The target is a KH type-2 domain-containing protein from Eucalyptus.

Target sequence: MARKVVIDLMTEDNTRKAKARTIATSAATDVISTRYVGERGTMLEVIAERIEADTVVGKIRKEAKLRDAKLISVGDQN

Starting antibody Fv, numbered sequentially along each chain: VH: QVQLVQSGAEVKKPGASVKVSCKAFGYISEYSIIHWVRQAPGQGLEWVGWIIMGNGKTNYAQKFQGRVTMTRDTSISTAYMELSRLRSDDTAVYYCARGAEDNYSLAIWGQGTMVTVSS VL: DIQMTQSPSSVSASVGDRVTIACRASESIYSELNWYQQRPGKAPQLLIYTASSLQSGVPSRFSGSGSGTDFTLTINSLQPEDFATYYCQQIQDNPSTFGGGTKLEIK

The two are predicted to dock like this:
Amino acid sequence: MARKVVIDLMTEDNTRKAKARTIATSAATDVISTRYVGERGTMLEVIAERIEADTVVGKIRKEAKLRDAKLISVGDQN
Amino acid sequence: QVQLVQSGAEVKKPGASVKVSCKAFGYISEYSIIHWVRQAPGQGLEWVGWIIMGNGKTNYAQKFQGRVTMTRDTSISTAYMELSRLRSDDTAVYYCARGAEDNYSLAIWGQGTMVTVSS
Amino acid sequence: DIQMTQSPSSVSASVGDRVTIACRASESIYSELNWYQQRPGKAPQLLIYTASSLQSGVPSRFSGSGSGTDFTLTINSLQPEDFATYYCQQIQDNPSTFGGGTKLEIK
């Protein structure tokens, strides 16, 4: 069953957002889709069959230099 | 240098199927997404779908659901798109494409494969 | 699905002119919009990604702007090699969708 993870990137910088989206694809083994959500587009929605949310957030913080990025939710994608 | 090389042109009758290949040369990771985009003669670009190379998961445009199948063979770094029950309005150049830095900004394109469907 | 409306469908301009091409999304796509150039008989080439980022190797006379629903590609000091068709693409959501294209003709 697919999982949905929402990560607040805490940035509007397009270059860092794009890097975070790419990191999410490479860090999760079964990414189905990604998109931005939220009023300012600062949240990254990741849908995957298997995803270690804390690992993905950690990689985003380190590799995209988004130290304030934080996990908002983890749940099942219906 | 990353490069995508596609199979040659195809001529098909209505009702047949076509399978187009897209071989990647250079670096391609298991997380890379190969997109398929088509262009009918004199018309614009139309996204068909994508496949993730590492796990084979696909996402198809609704218009092609039930007629398109995307697969890959990671041992030869090749993605495939098969379109079935062909009709004349499927006549188009079919492109494969991928991102360089991110998976959605298509910096690298194959040369295109012309598929002609005629009675 | 997110619909992309591109205008104008064609434009004629002279070398040295400033040309502006517009693209509108049916709902907010934030900055998730790319621009492509396609020369006759060739595959598209990425010009601008994420609304305003210039792809490596693309001349600086090309620029992109906009966010939300309204986006613009600008070509400053048009050159003869800029004769081509230009497409916008939203990458916010599946299915990814393209604008209808703008054919740029050089006088």

All structures and binding changes described here are computational predictions, and none has been checked by experiment.

## Trial 1: VL Q92F

Predicted affinity falls sharply with VL Q92F in CDR-L3. In the starting design, our first baseline, the glutamine lies against target Y36 and hydrogen-bonds to its backbone. Phenylalanine's side chain cannot make that bond, which may explain the loss, but the variant has no reliable pose to inspect.

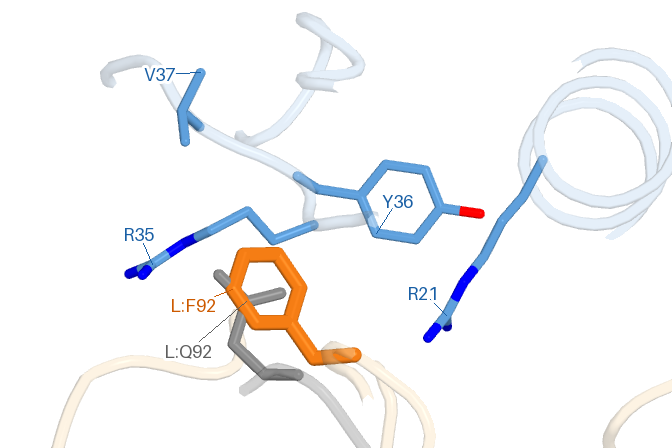
VL Q92F, with the old side chain in gray, the new one in orange, and target R21, R35, Y36 and V37 in blue. These views use one predicted model apiece and draw its polar contacts as dashes; a bond that most other predictions lack is treated as absent in the text.

## Trial 2: VL S31V

VL S31V, in CDR-L1, is computed to be neutral. Serine's hydrogen bond to target N14 gives way to a glancing valine contact, while VH Y31 picks up target I23. The bond appears dispensable, but with no overall gain, serine stays.

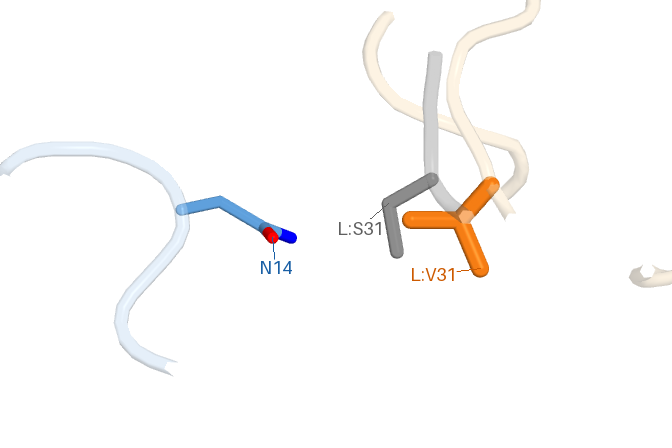
VL S31V beside target N14.

## Trial 3: VH Y31W

With VH Y31W in CDR-H1, predicted affinity is essentially unchanged. Tyrosine rests on target T25 and S26 and hydrogen-bonds to the S26 backbone, whereas tryptophan keeps only the S26 packing. Its larger surface may offset the lost contacts. The baseline stands.

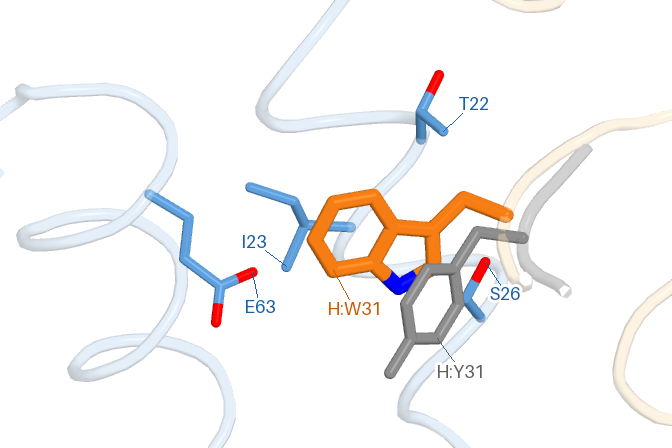
VH Y31W near target T22, I23, S26 and E63, with the old binder superimposed on the new pose.

## Trial 4: VL Y30E

The CDR-L1 substitution VL Y30E is computed to be strongly unfavorable. Tyrosine spreads across target Y36, V37, G38, R40 and G41, where a strand runs into a loop, and hydrogen-bonds to the G38 backbone. The variant cannot be placed with confidence. Glutamate could in principle pair with target R40, but a charge is probably a poor replacement for the broad ring.

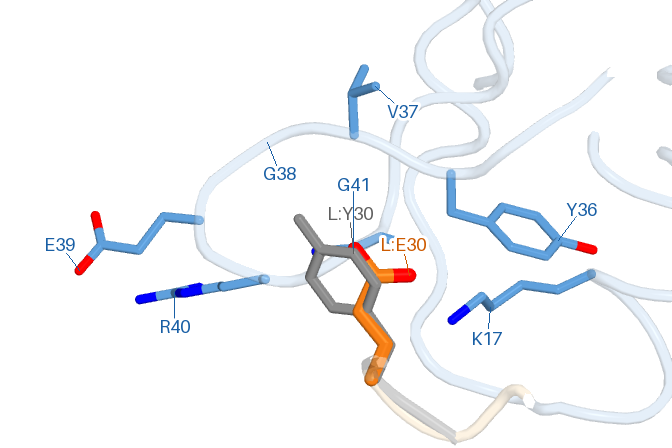
VL Y30E overlaid on the baseline pose, with target K17 and Y36 through G41.

## Trial 5: VL Y30K

VL Y30K puts the opposite charge at the same position, and predicted affinity again falls steeply. No dependable pose emerges to show what becomes of tyrosine's contacts. Since both charges fare badly, loss of the ring is the likelier cause.

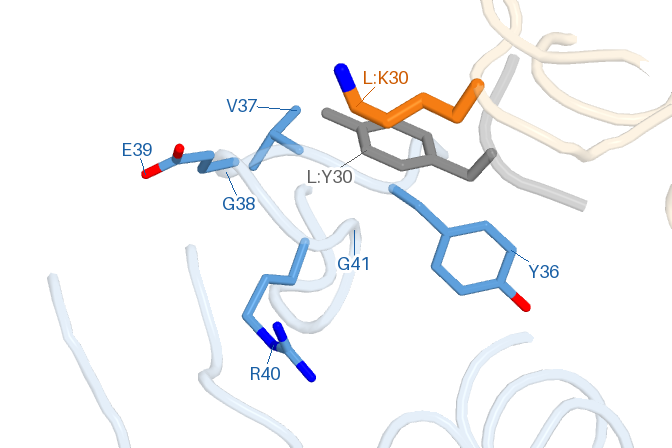
VL Y30K with target residues Y36 through G41.

## Trial 6: VL S31H

Predicted affinity holds steady with VL S31H. Histidine gives up serine's hydrogen bond to target N14 and finds no lasting partner. Together with the valine result, this suggests that the position contributes little, and serine remains.

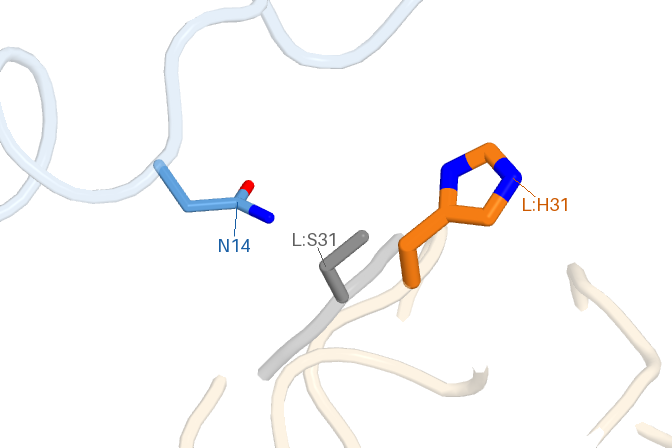
VL S31H and target N14.

## Trial 7: VL I91V

VL I91V, in CDR-L3, is computed to be favorable and joins the baseline. Both residues hydrogen-bond to target R21 through their backbone, so the local contacts do not explain the gain. Elsewhere, VH K57 gains packing and a salt bridge with target D30. Trimming one carbon may let the antibody settle a little differently.

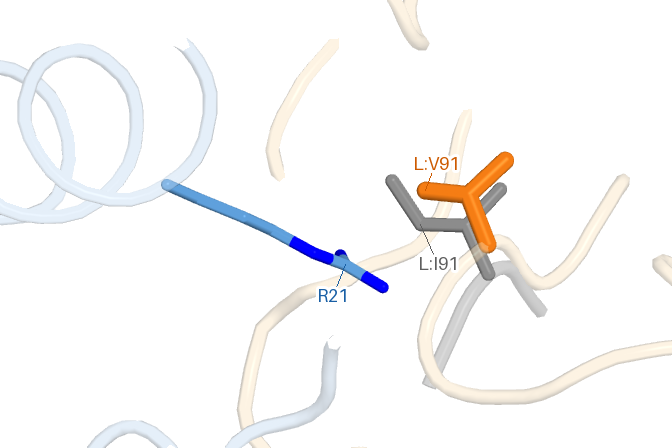
VL I91V next to target R21.

## Trial 8: VL Y30M

A large fall in predicted affinity follows VL Y30M. Methionine reaches only target V37, giving up tyrosine's contacts with target Y36, R40 and G41 and the bond to G38. Distant interactions also disappear: VH K57 with target D30, VH N59 with target I32, and VH Y104 with target T25. A flexible hydrophobic chain apparently cannot steady the interface as the ring does.

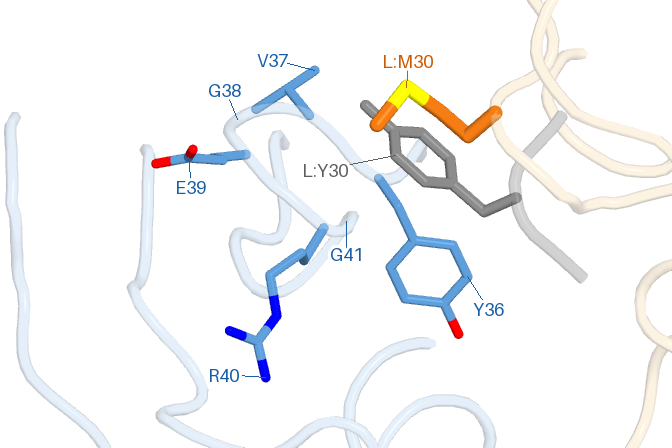
VL Y30M alongside target Y36 through G41.

## Trial 9: VH N103S

Predicted affinity rises with VH N103S in CDR-H3, and the substitution is carried forward. Asparagine only grazes target T22 and S26, while serine sits against T22 and bonds to it through its own backbone. VH Y31 also gains hydrogen bonds to target S26 and E63, plus packing against E63. The shorter side chain plausibly lets the loop fit more closely against the target helix.

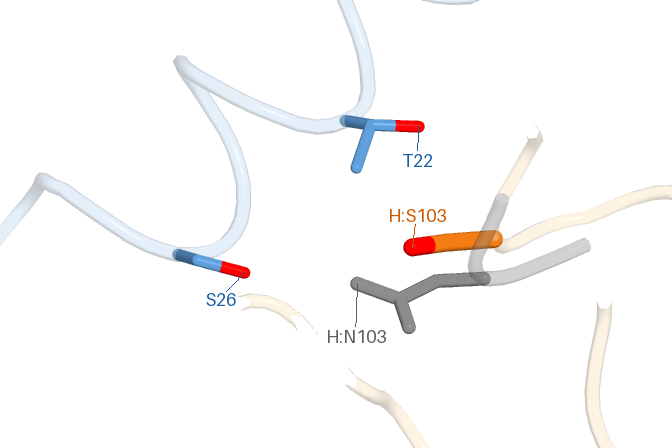
VH N103S with target T22 and S26.

## Trial 10: VH Y104W

At the next CDR-H3 position, VH Y104W is computed to be favorable and enters the baseline. Tyrosine lies against target R21 and T25, with hydrogen bonds to T25 and T34. Tryptophan keeps that packing, extends it to target A18, and bonds to T22 instead. These residues line one face of a helix, which the larger indole ring probably covers better.

CDR-H2 contacts shift too. VH K57 leaves target D30 for the backbone of S26 and A27, and VH N55 bonds to target S26. Meanwhile, VH Y31 loses its backbone bond to that serine.

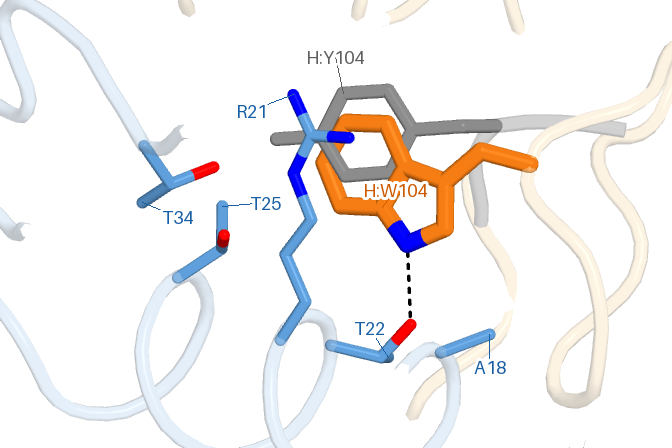
VH Y104W among target A18, R21, T22, T25 and T34.

## Trial 11: VH D102L

VH D102L, also in CDR-H3, leaves predicted affinity about where it was. Aspartate touches target T15, and leucine touches both T15 and K19. Trading the charge for extra hydrophobic contact on this helix brings no evident benefit, so aspartate is kept.

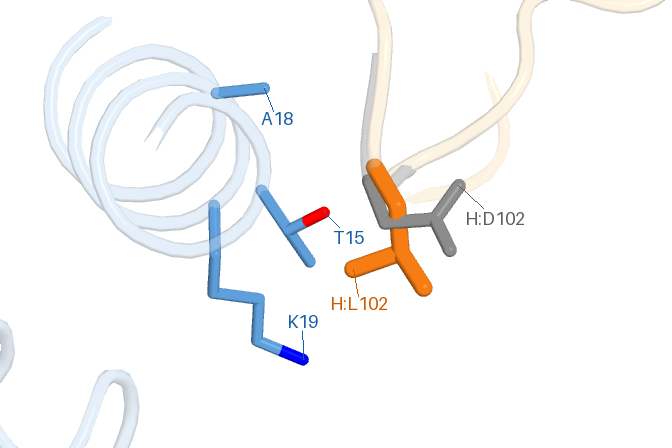
VH D102L near target T15, A18 and K19.

## Trial 12: VL Y30L

VL Y30L is computed to be unfavorable. Of tyrosine's contacts along the strand and loop, leucine retains only target Y36. VL Q92 also stops packing against target R35 and Y36, and VH K57 loses its bond to target A27. As with methionine, hydrophobicity without a flat ring seems insufficient.

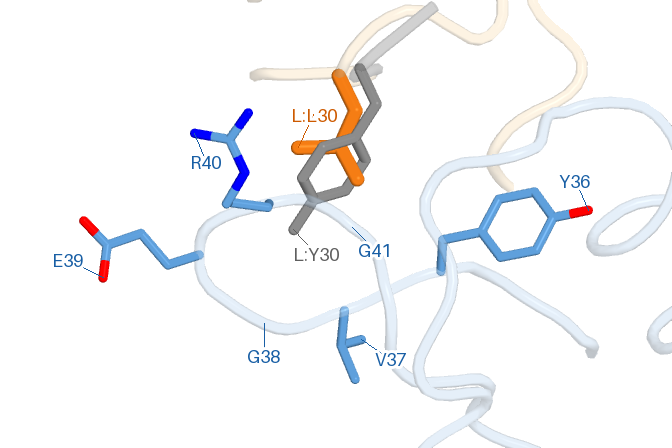
VL Y30L beside the target segment from Y36 to G41.

## Trial 13: VL T50G

Predicted affinity falls with VL T50G in CDR-L2. Threonine rests against target N14, while glycine makes no persistent contact. VH E101 and W104 gain hydrogen bonds to the target helix, but VH K57 loses its bond to target A27. The cost may come from the missing packing or from a more flexible loop.

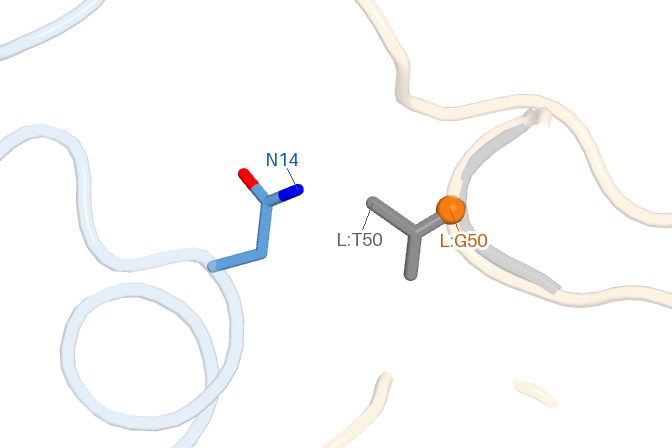
VL T50G with target N14.

## Trial 14: VL Y30F

VL Y30F makes no appreciable difference to predicted affinity. Phenylalanine loses the contact and hydrogen bond with target G38 but still covers Y36, V37, R40 and G41. Since only the hydroxyl is removed, this comparison points to the aromatic ring as the feature that the other replacements lack. The baseline keeps tyrosine.

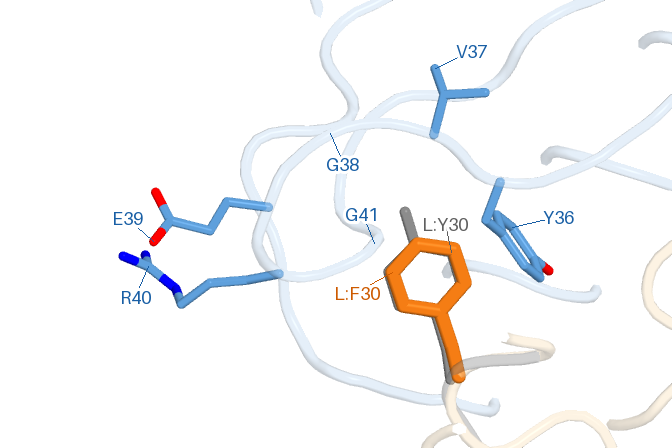
VL Y30F and target Y36 through G41.

## Trial 15: VH K57N

In CDR-H2, VH K57N is computed to be neutral and is not adopted. Lysine hydrogen-bonds to the backbone of target S26, A27 and A28, where the helix ends. Asparagine keeps only the A28 bond, and VH N55 loses a bond to target S26. Such bonds may add little because water can satisfy the same groups.

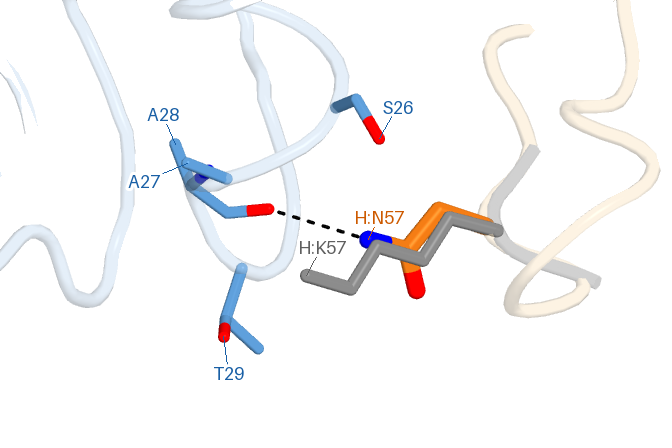
VH K57N near target S26, A27, A28 and T29.

## Trial 16: VH I52Y

With VH I52Y in CDR-H2, predicted affinity falls a long way. Isoleucine fits against target T25 and S26, but tyrosine contacts only S26. VH N55 and K57 lose bonds to target S26 and A27, respectively, although VH E101 gains one to target T22. The ring is probably too bulky for this spot and disturbs the surrounding loop.

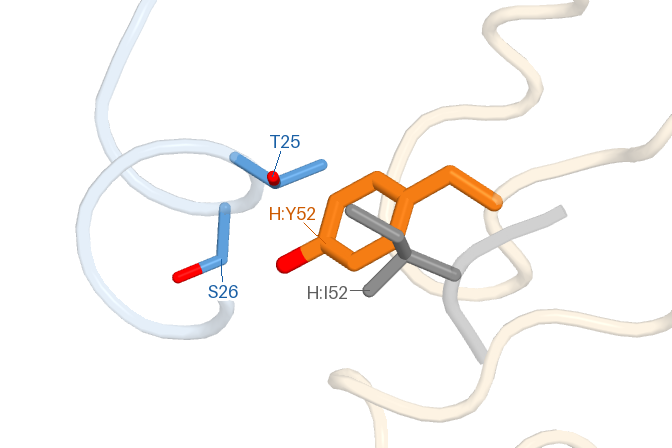
VH I52Y beside target T25 and S26.

## Trial 17: VH D102K

Predicted affinity hardly moves with VH D102K. Lysine touches target T15 just as aspartate does, and the baseline is retained. Acidic, hydrophobic and basic residues all fare alike here, suggesting a permissive position.

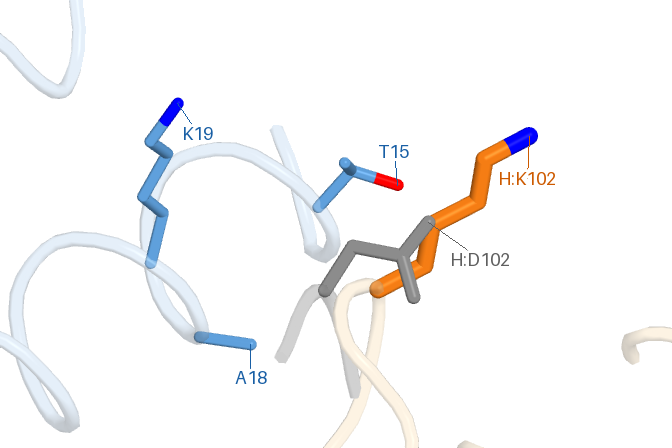
VH D102K with target T15, A18 and K19.

## The best design and what the predictions favor

The best design carries VL I91V, VH N103S and VH Y104W. Its predicted affinity is far above that of the start, and its interface is modelled with confidence.

Final sequence: VH: QVQLVQSGAEVKKPGASVKVSCKAFGYISEYSIIHWVRQAPGQGLEWVGWIIMGNGKTNYAQKFQGRVTMTRDTSISTAYMELSRLRSDDTAVYYCARGAEDSWSLAIWGQGTMVTVSS VL: DIQMTQSPSSVSASVGDRVTIACRASESIYSELNWYQQRPGKAPQLLIYTASSLQSGVPSRFSGSGSGTDFTLTINSLQPEDFATYYCQQVQDNPSTFGGGTKLEIK

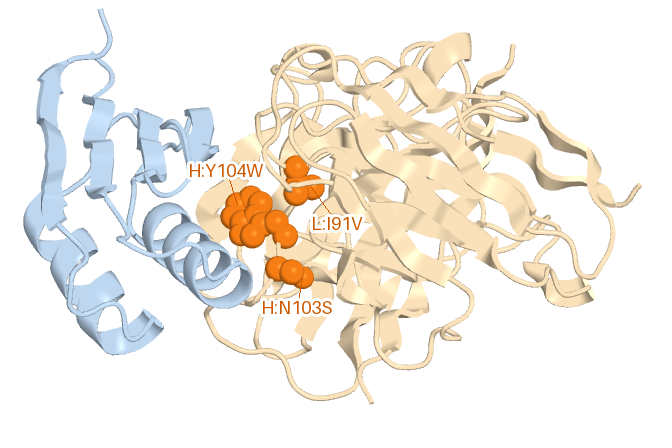
The final complex, with the target in pale blue, the binder in pale orange, and side chains that differ from the start as orange spheres.

The predictions favor an aromatic ring on each of two target surfaces. The strand and loop from Y36 to G41 call for tyrosine or phenylalanine at VL 30, supported by glutamine at VL 92 bonding to the target Y36 backbone. The helix face from A18 to T25 prefers tryptophan to tyrosine at VH 104. Around these rings, compact side chains are favored: serine at VH 103, valine at VL 91, isoleucine at VH 52 and threonine at VL 50. VL D93 also forms a modelled salt bridge with target R35, though no trial tests its value.

VL 31 and VH 31, 57 and 102 tolerate the substitutions tried without predicted gain. The changes to avoid, by these predictions, are charged or aliphatic residues at VL 30, phenylalanine at VL 92, tyrosine at VH 52 and glycine at VL 50.